Scientist: The target is a DNA-binding protein from Streptomyces: MAEETTQQVGPWLVRAVWGAGPFPMELHITTDDAEAAAHGITQTVLREVQLNRLVAFAGHRLKAVEAADAVADAVMALNTHSTGAKGSLSEDYYRALAEAYSACRAVFMRHPVKYLAEETGRNAGTIRNHLTKARKLGYLEGD

The starting minibinder is: MPKYELALIPRDEDGRDVLELRVEAPGGPPYTQYIEVDDDPADPWESVLEFLIRLLEEFREANQ

Folding the sequences together gives this model.
Amino acid sequence: MAEETTQQVGPWLVRAVWGAGPFPMELHITTDDAEAAAHGITQTVLREVQLNRLVAFAGHRLKAVEAADAVADAVMALNTHSTGAKGSLSEDYYRALAEAYSACRAVFMRHPVKYLAEETGRNAGTIRNHLTKARKLGYLEGD
Amino acid sequence: MPKYELALIPRDEDGRDVLELRVEAPGGPPYTQYIEVDDDPADPWESVLEFLIRLLEEFREANQ
């Protein structure tokens, strides 16, 4: 479940949306104050947001630890299906790949396809094609 | 509706993971840019924050 935190920095409202990982999924900085809006966001405002404190707040949460374990578990499970397979990959493989990809996305991993390629010993193009098939099989939501 | 909004939202663009930067400010059109984030998991948001500071200064100067 996504959680939200807010911080007021003068006329600016800073809202962070947290997934399962230690870093925010989304960041929104808004104001309803006409003078602030006309002035715009300055370097001073961005530095006062103190994203490090938002990360530290979320980082001591149990969910961040469980999310990291979930990635490791999903990759381990995926690797039980990827050994030795060439043209005979099972539906269990595509399901496990979809779950591993979703776990990587939940922790805001920058390059989940590259990471999965490295962890499985396949190239990124192959992983991308397999993810496309997982979507067609219904194991990933349509992106 | 806020009078000014800056939003950073993760996107999956053709198998690439990027951040979508949206800025909606008074008197200007909506602004959207996509940012590739470095592969350093130790401080992904710190380098994005420094990039945002530079970009917003340039955006504000361009709209003077």
């Amino acid at each position: 479940m996504a959680e939200e935190t807010t911080q007021q920095v003068g006329p600016w409202l800073v809202r962070a949306v947290w997934g399962a990982g230690p870093f925010p999924m989304e960041l929104h900085i808004t104001t309803d104050d006409a003078e602030a809006a006309a002035h715009g966001i300055t370097q001073t405002v961005l530095r006062e947001v103190q994203l490090n404190r938002l990360v530290a707040f979320a980082g001591h949460r149990l969910k961040a630890v469980e999310a990291a374990d979930a990635v490791a578990d999903a990759v381990m499970a995926l690797n039980t299906h990827s050994t030795g397979a060439k043209g005979s990959l099972s539906e269990d493989y595509y399901r496990a790949l979809a779950e591993a990809y979703s776990a990587c996305r939940a922790v805001f991993m920058r390059h989940p396809v590259k990471y999965l390629a490295e962890e499985t010993g396949r190239n990124a193009g192959t992983i991308r094609n397999h993810l496309t098939k997982a979507r067609k099989l219904g194991y990933l939501e349509g992106d | 509706m806020p009078k000014y909004e800056l939003a950073l939202i993760p996107r999956d663009e053709d198998g690439r993971d990027v951040l979508e930067l949206r800025v909606e400010a008074p008197g200007g059109p909506p602004y959207t840019q996509y940012i590739e984030v470095d592969d350093d998991p130790a401080d992904p948001w710190e380098s994005v924050l420094e990039f945002l500071i530079r970009l917003l200064e340039e955006f504000r100067e361009a709209n003077q």

Colleague: Every structure and outcome here is computed, and none has been confirmed by experiment.

Scientist: Binder Lys3 pairs its backbone with target Thr31 and rests against Asp32 and Ala34. What happens to affinity with Lys3→Tyr?

Colleague: Predicted affinity falls, and the variant has no reliable placement. Lysine's positive charge may suit the target's acidic loop better than a neutral ring.

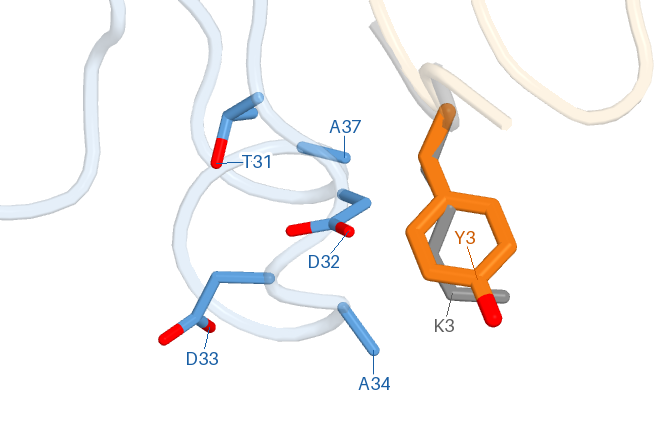
Lys3→Tyr near target Thr31, Asp32 and Ala34, with the old side chain gray, the new one orange and target residues blue. Each close-up shows one of several predicted models, with close polar atoms joined by dashes; the text goes by what most predictions agree on, which may be fewer bonds.

Scientist: Can I order Tyr4→His/Leu19→Phe without losing binding? Tyr4 nestles among target Trp12, Ala37, Gly40 and Ile41, while Leu19 has no lasting target contact.

Colleague: No, predicted binding drops sharply, leaving the docking uncertain. A smaller, more polar histidine may fill that hydrophobic site poorly, though Phe19 could also contribute.

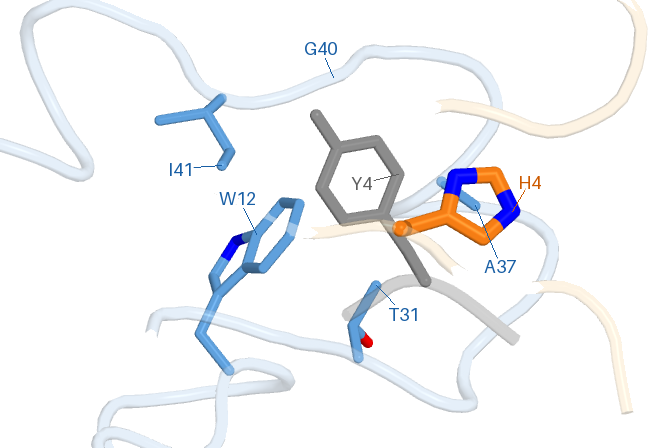
Tyr4→His among target Trp12, Ala37, Gly40 and Ile41.

Scientist: How does Tyr4→Phe/Asp40→Ser change binding? That is the same tyrosine, plus a binder loop residue with no regular target partner.

Colleague: It severely erodes modelled binding, and no dependable complex emerges. Phenylalanine keeps the ring, so the missing hydroxyl may matter, but the loop substitution could share the blame.

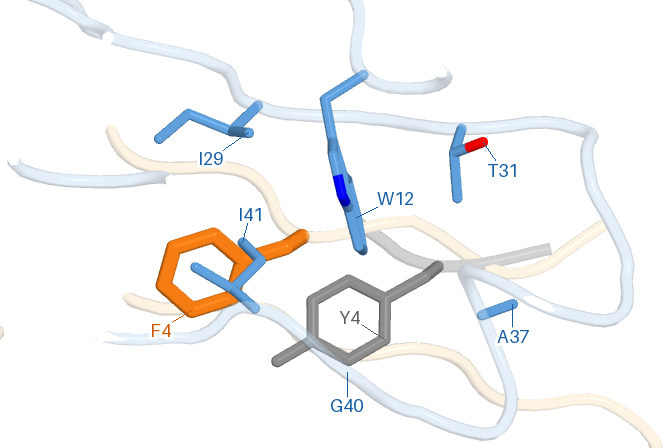
Tyr4→Phe overlaid on the earlier pose, near target Trp12, Ala37 and Ile41.

Scientist: With Leu19→Ile alone, on the binder's second strand and out of steady contact, is binding tightened or loosened?

Colleague: Seemingly neither, in the prediction. Ile19 also lacks a target partner, which probably explains the tolerance, although binder Val37 now touches target His111. The starting design remains the reference.

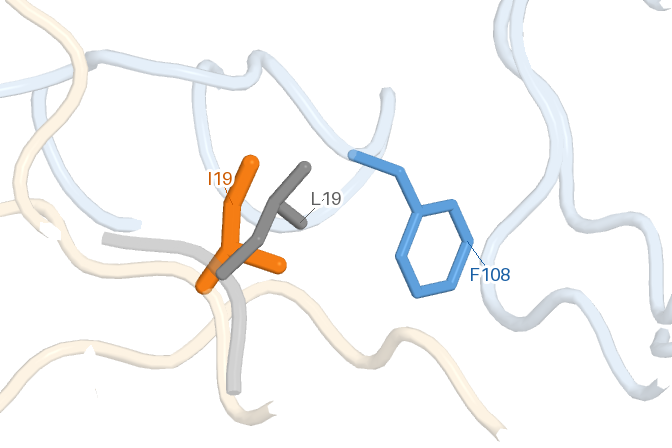
Leu19→Ile, shown with target Phe108.

Scientist: Binder Leu6, on the first strand, hydrogen-bonds to the backbone of target Ile29 and leans on Ile41. What does Leu6→Val do to affinity?

Colleague: Computed affinity falls, and the binder's position becomes doubtful. Valine suits strands, but it is probably too short to reach target Ile41 as leucine does.

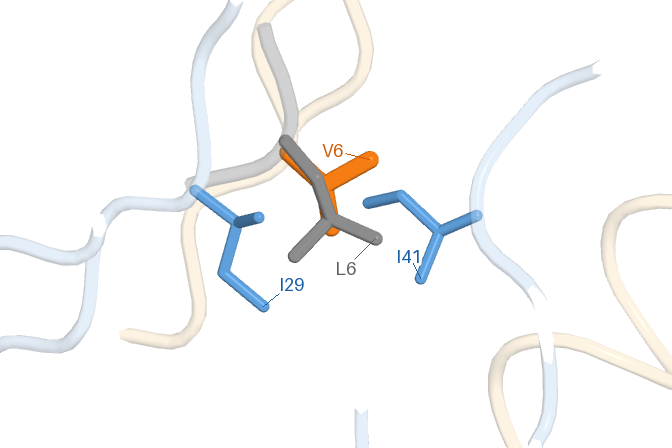
Leu6→Val beside target Ile29 and Ile41.

Scientist: Is Asp39→Gln/Glu57→Asn safe to order? Loop residue Asp39 has no steady contact, and helix residue Glu57 only grazes target Gln43.

Colleague: Yes, binding is expected to hold steady. Gln39 meets target Arg110, Asn57 still just brushes Gln43, and binder Trp45 gains a hydrogen bond to the backbone of target Pro24. These additions bring no clear benefit, so the reference stays.

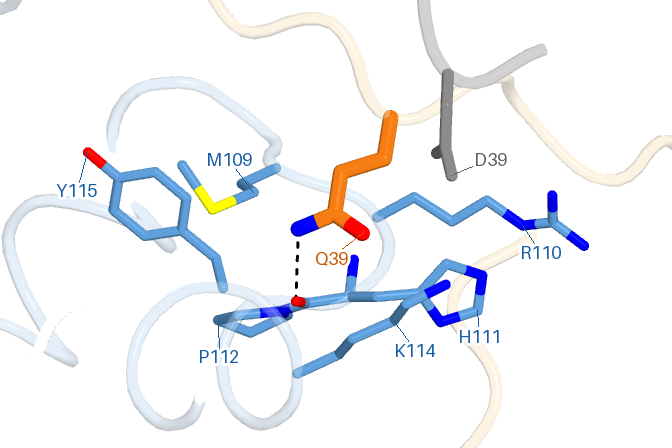
Asp39→Gln near target Arg110 and His111.

Scientist: Binder Glu5 hydrogen-bonds to target His28 and lies against Thr30. Explain how Glu5→Tyr changes binding.

Colleague: It greatly erodes predicted binding, with no trustworthy pose left. A bulky, rigid ring may be hard to accommodate where the binder and target strands run side by side.

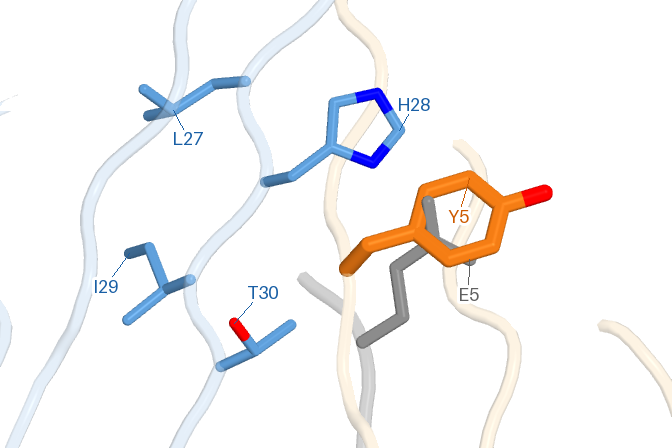
Glu5→Tyr opposite target His28 and Thr30.

Scientist: In the binder's helix, Leu49 touches target Leu46, and Glu57 skims Gln43. Does Leu49→Ile/Glu57→Leu tighten or loosen binding?

Colleague: Neither, going by the prediction, although the binder shifts. Ile49 just reaches target Arg53, Leu57 has no stable partner, and binder Pro44, Trp45 and Ile53 each lose a contact. Those losses don't explain the level outcome. The reference is unchanged.

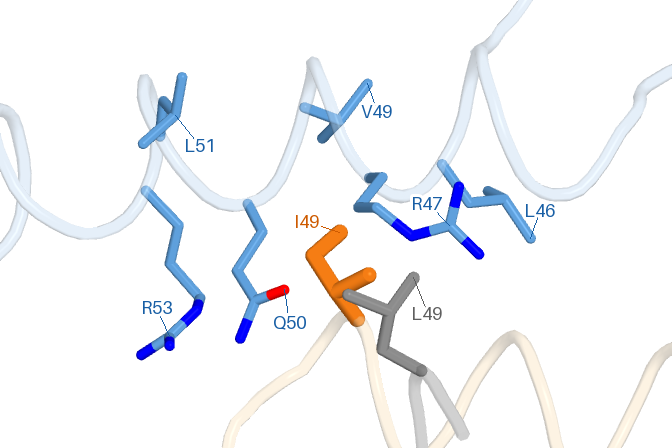
Leu49→Ile near target Leu46 and Arg53.

Scientist: What happens to affinity with Glu5→Ser/Asp38→Gln? Glu5 supplies that hydrogen bond to target His28, and Asp38 has no consistent contact.

Colleague: Predicted affinity holds steady, so neither is kept. Ser5 still touches target Thr30 but gives up the hydrogen bond, and Gln38 stays free. That bond looks dispensable, suggesting that tyrosine's problem here is bulk.

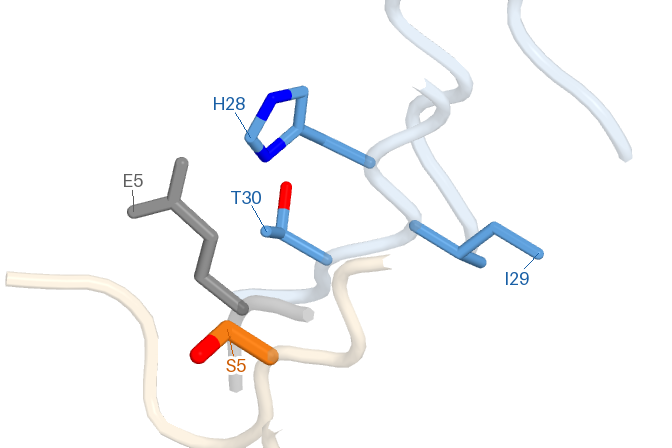
Glu5→Ser beside target His28 and Thr30.

Scientist: Can I order Leu8→Val/Pro26→Glu without worrying? Leu8 meets target Leu27 through both backbone and side chain, and loop residue Pro26 sits against target Ala37.

Colleague: Yes, predicted binding improves, and this becomes the reference. Val8 keeps the backbone pairing with less packing, binder Glu26 has no steady contact, and Ala7 eases off target His28. Binder Tyr4 gains a hydrogen bond to the backbone of target Ile41. Valine's preference for strands may help, but either substitution could be responsible.

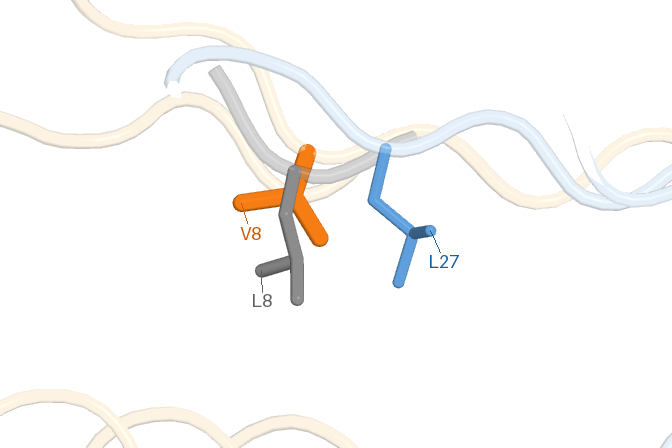
Leu8→Val next to target Leu27.

Scientist: How about Val8→Ala/Leu56→Tyr? Val8 pairs with target Leu27, and helix residue Leu56 presses on target Ile41 and Leu46.

Colleague: That erodes computed binding heavily, and no convincing arrangement remains. Alanine may weaken the strand, and tyrosine may crowd a patch that fits leucine. The two effects can't be separated.

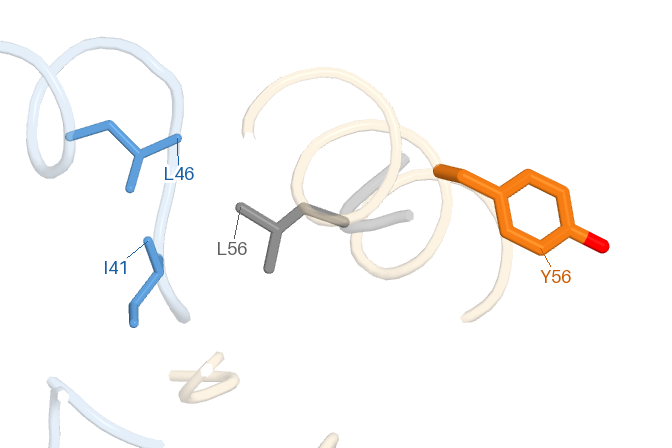
Leu56→Tyr overlaid on the earlier pose, against target Ile41 and Leu46.

Scientist: Binder Pro2 rests on target Thr30, and Leu49 on target Leu46. With Pro2→Ser/Leu49→Glu, is binding tighter or looser?

Colleague: Looser, by the look of the prediction. Ser2 still touches Thr30, while Glu49 lies against target Leu51, which binder Trp45 lets go of. Binder Ala7 and Arg60 pick up target His28 and Thr42. A charge among leucines is a plausible cost, though losing proline's rigidity could matter too.

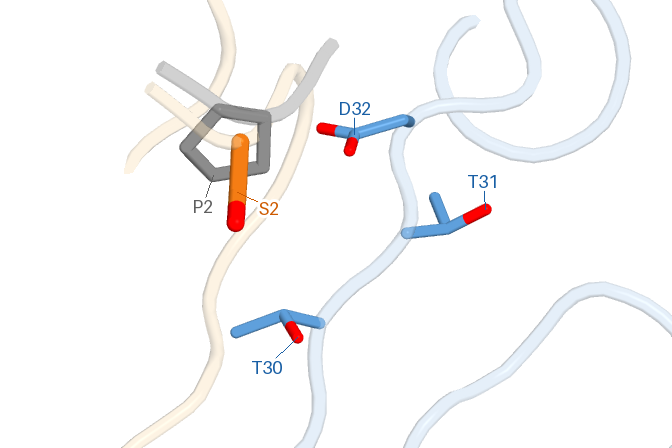
Pro2→Ser near target Thr30, Thr31 and Asp32.

Scientist: What happens to affinity with Tyr4→Met alone? Tyr4 now both fills the site by target Trp12 and hydrogen-bonds to the Ile41 backbone.

Colleague: Predicted affinity falls steeply, and the binder finds no secure placement. Histidine, phenylalanine and methionine all lack tyrosine's combination of a large ring and a hydroxyl at its tip, which seems to be what this site needs.

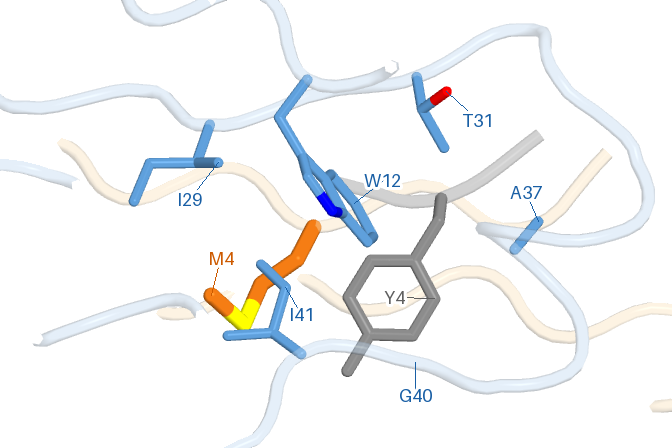
Tyr4→Met overlaid on the earlier pose, among target Trp12, Ala37, Gly40 and Ile41.

Scientist: Could I order Val8→Lys/Arg60→Trp and keep binding? Val8 pairs with target Leu27, and in the reference Arg60 only lightly touches target Ile41.

Colleague: No, expected binding drops a long way, with no credible pose. Lysine puts a charge beside a hydrophobic target residue, and tryptophan adds bulk near Ile41. Either might be disruptive.

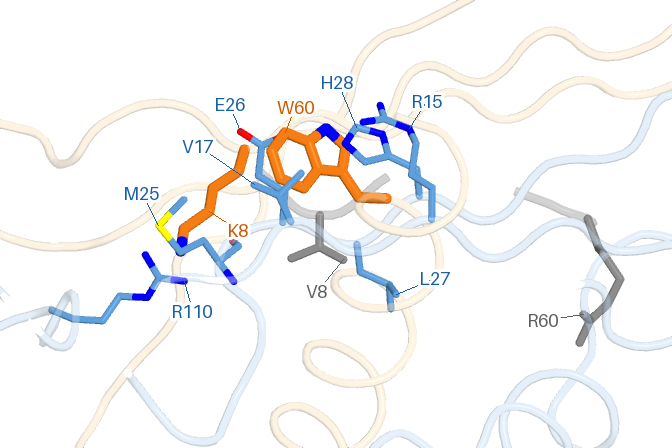
Val8→Lys/Arg60→Trp overlaid on the earlier pose, with target Met25, Leu27 and Arg110.

Scientist: Binder Ala7 hardly reaches target Leu27 and His28, while Ile9 lies against His28. How does Ala7→Ser/Ile9→Tyr change binding?

Colleague: It boosts predicted binding, giving a new reference. Ser7 settles against His28, and Tyr9 reaches target Glu26. Binder Trp45 and Glu46 engage target Gln50, while binder Val37 and Trp45 release target Arg110 and Leu51. Hydroxyl-bearing side chains may suit this polar face of the target strand, though neither earns the credit alone.

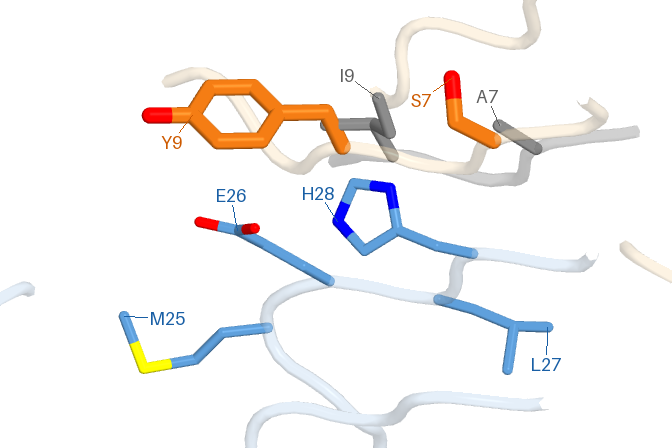
Ala7→Ser/Ile9→Tyr across from target Glu26 and His28.

Scientist: Binder Pro10 sits against target Met25 and Glu26. Does Pro10→Leu tighten or loosen binding?

Colleague: It tightens it in the prediction, and is carried forward. Leu10 packs against Met25 and hydrogen-bonds to its backbone. Proline has no amide hydrogen to donate, so replacing it probably lets the strand pairing extend. Binder Ser7 now hydrogen-bonds to target His28, Asp43 touches target Phe23, and Trp45 bonds to the target's Pro24 backbone. The contacts with target Gln50 disappear, as does Val8's remaining packing on Leu27.

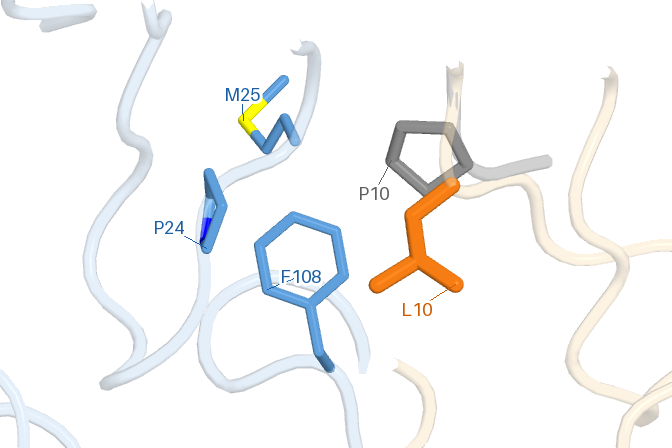
Pro10→Leu, with the old binder overlaid on the new pose, near target Pro24, Met25 and Phe108.

Scientist: Which design is best overall?

Colleague: The one carrying Ala7→Ser/Leu8→Val/Ile9→Tyr/Pro10→Leu/Pro26→Glu. It is predicted to bind far better than the start, with a confidently modelled interface. Its sequence is: MPKYELSVYLRDEDGRDVLELRVEAEGGPPYTQYIEVDDDPADPWESVLEFLIRLLEEFREANQ

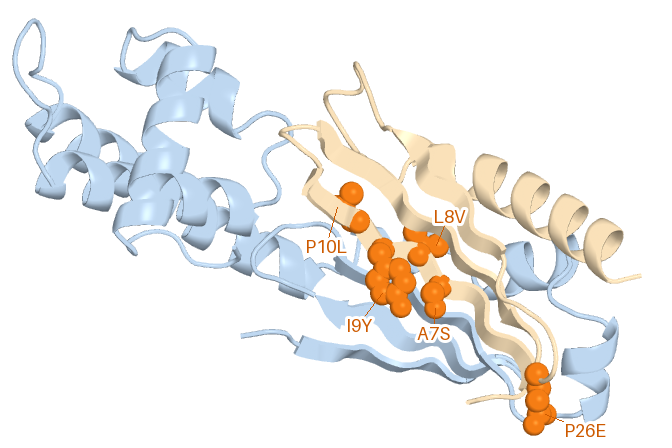
The final complex, with the target pale blue, the binder pale orange and side chains that differ from the start as orange spheres.

Scientist: So what does this target want from a binder?

Colleague: The predictions favor a strand that pairs with the target's Met25 to Thr31, through the backbones of binder positions 3, 4, 6, 8 and 10. Along it, they favor lysine at 3, tyrosine at 4, leucine's reach at 6, a hydrophobic residue such as valine at 8, and leucine over proline at 10. Serine at 7 and tyrosine at 9 together suit target His28 and Glu26, while position 5 accepts glutamate or serine.

Beyond the strand, binder Trp45 covers target Phe23, Pro24 and Leu27, and leucines 49, 52 and 56 gather on target Leu46. Binder Arg60 bonds to the target's Ile41 backbone, and Asp17 forms a salt bridge with target Arg110.

The predictions argue against replacing Tyr4, shortening Leu6, or putting tyrosine at 3 or 5. Less certainly, since they come paired with other substitutions, they disfavor alanine or lysine at 8, a charge at 49, and large aromatic side chains at 56 or 60.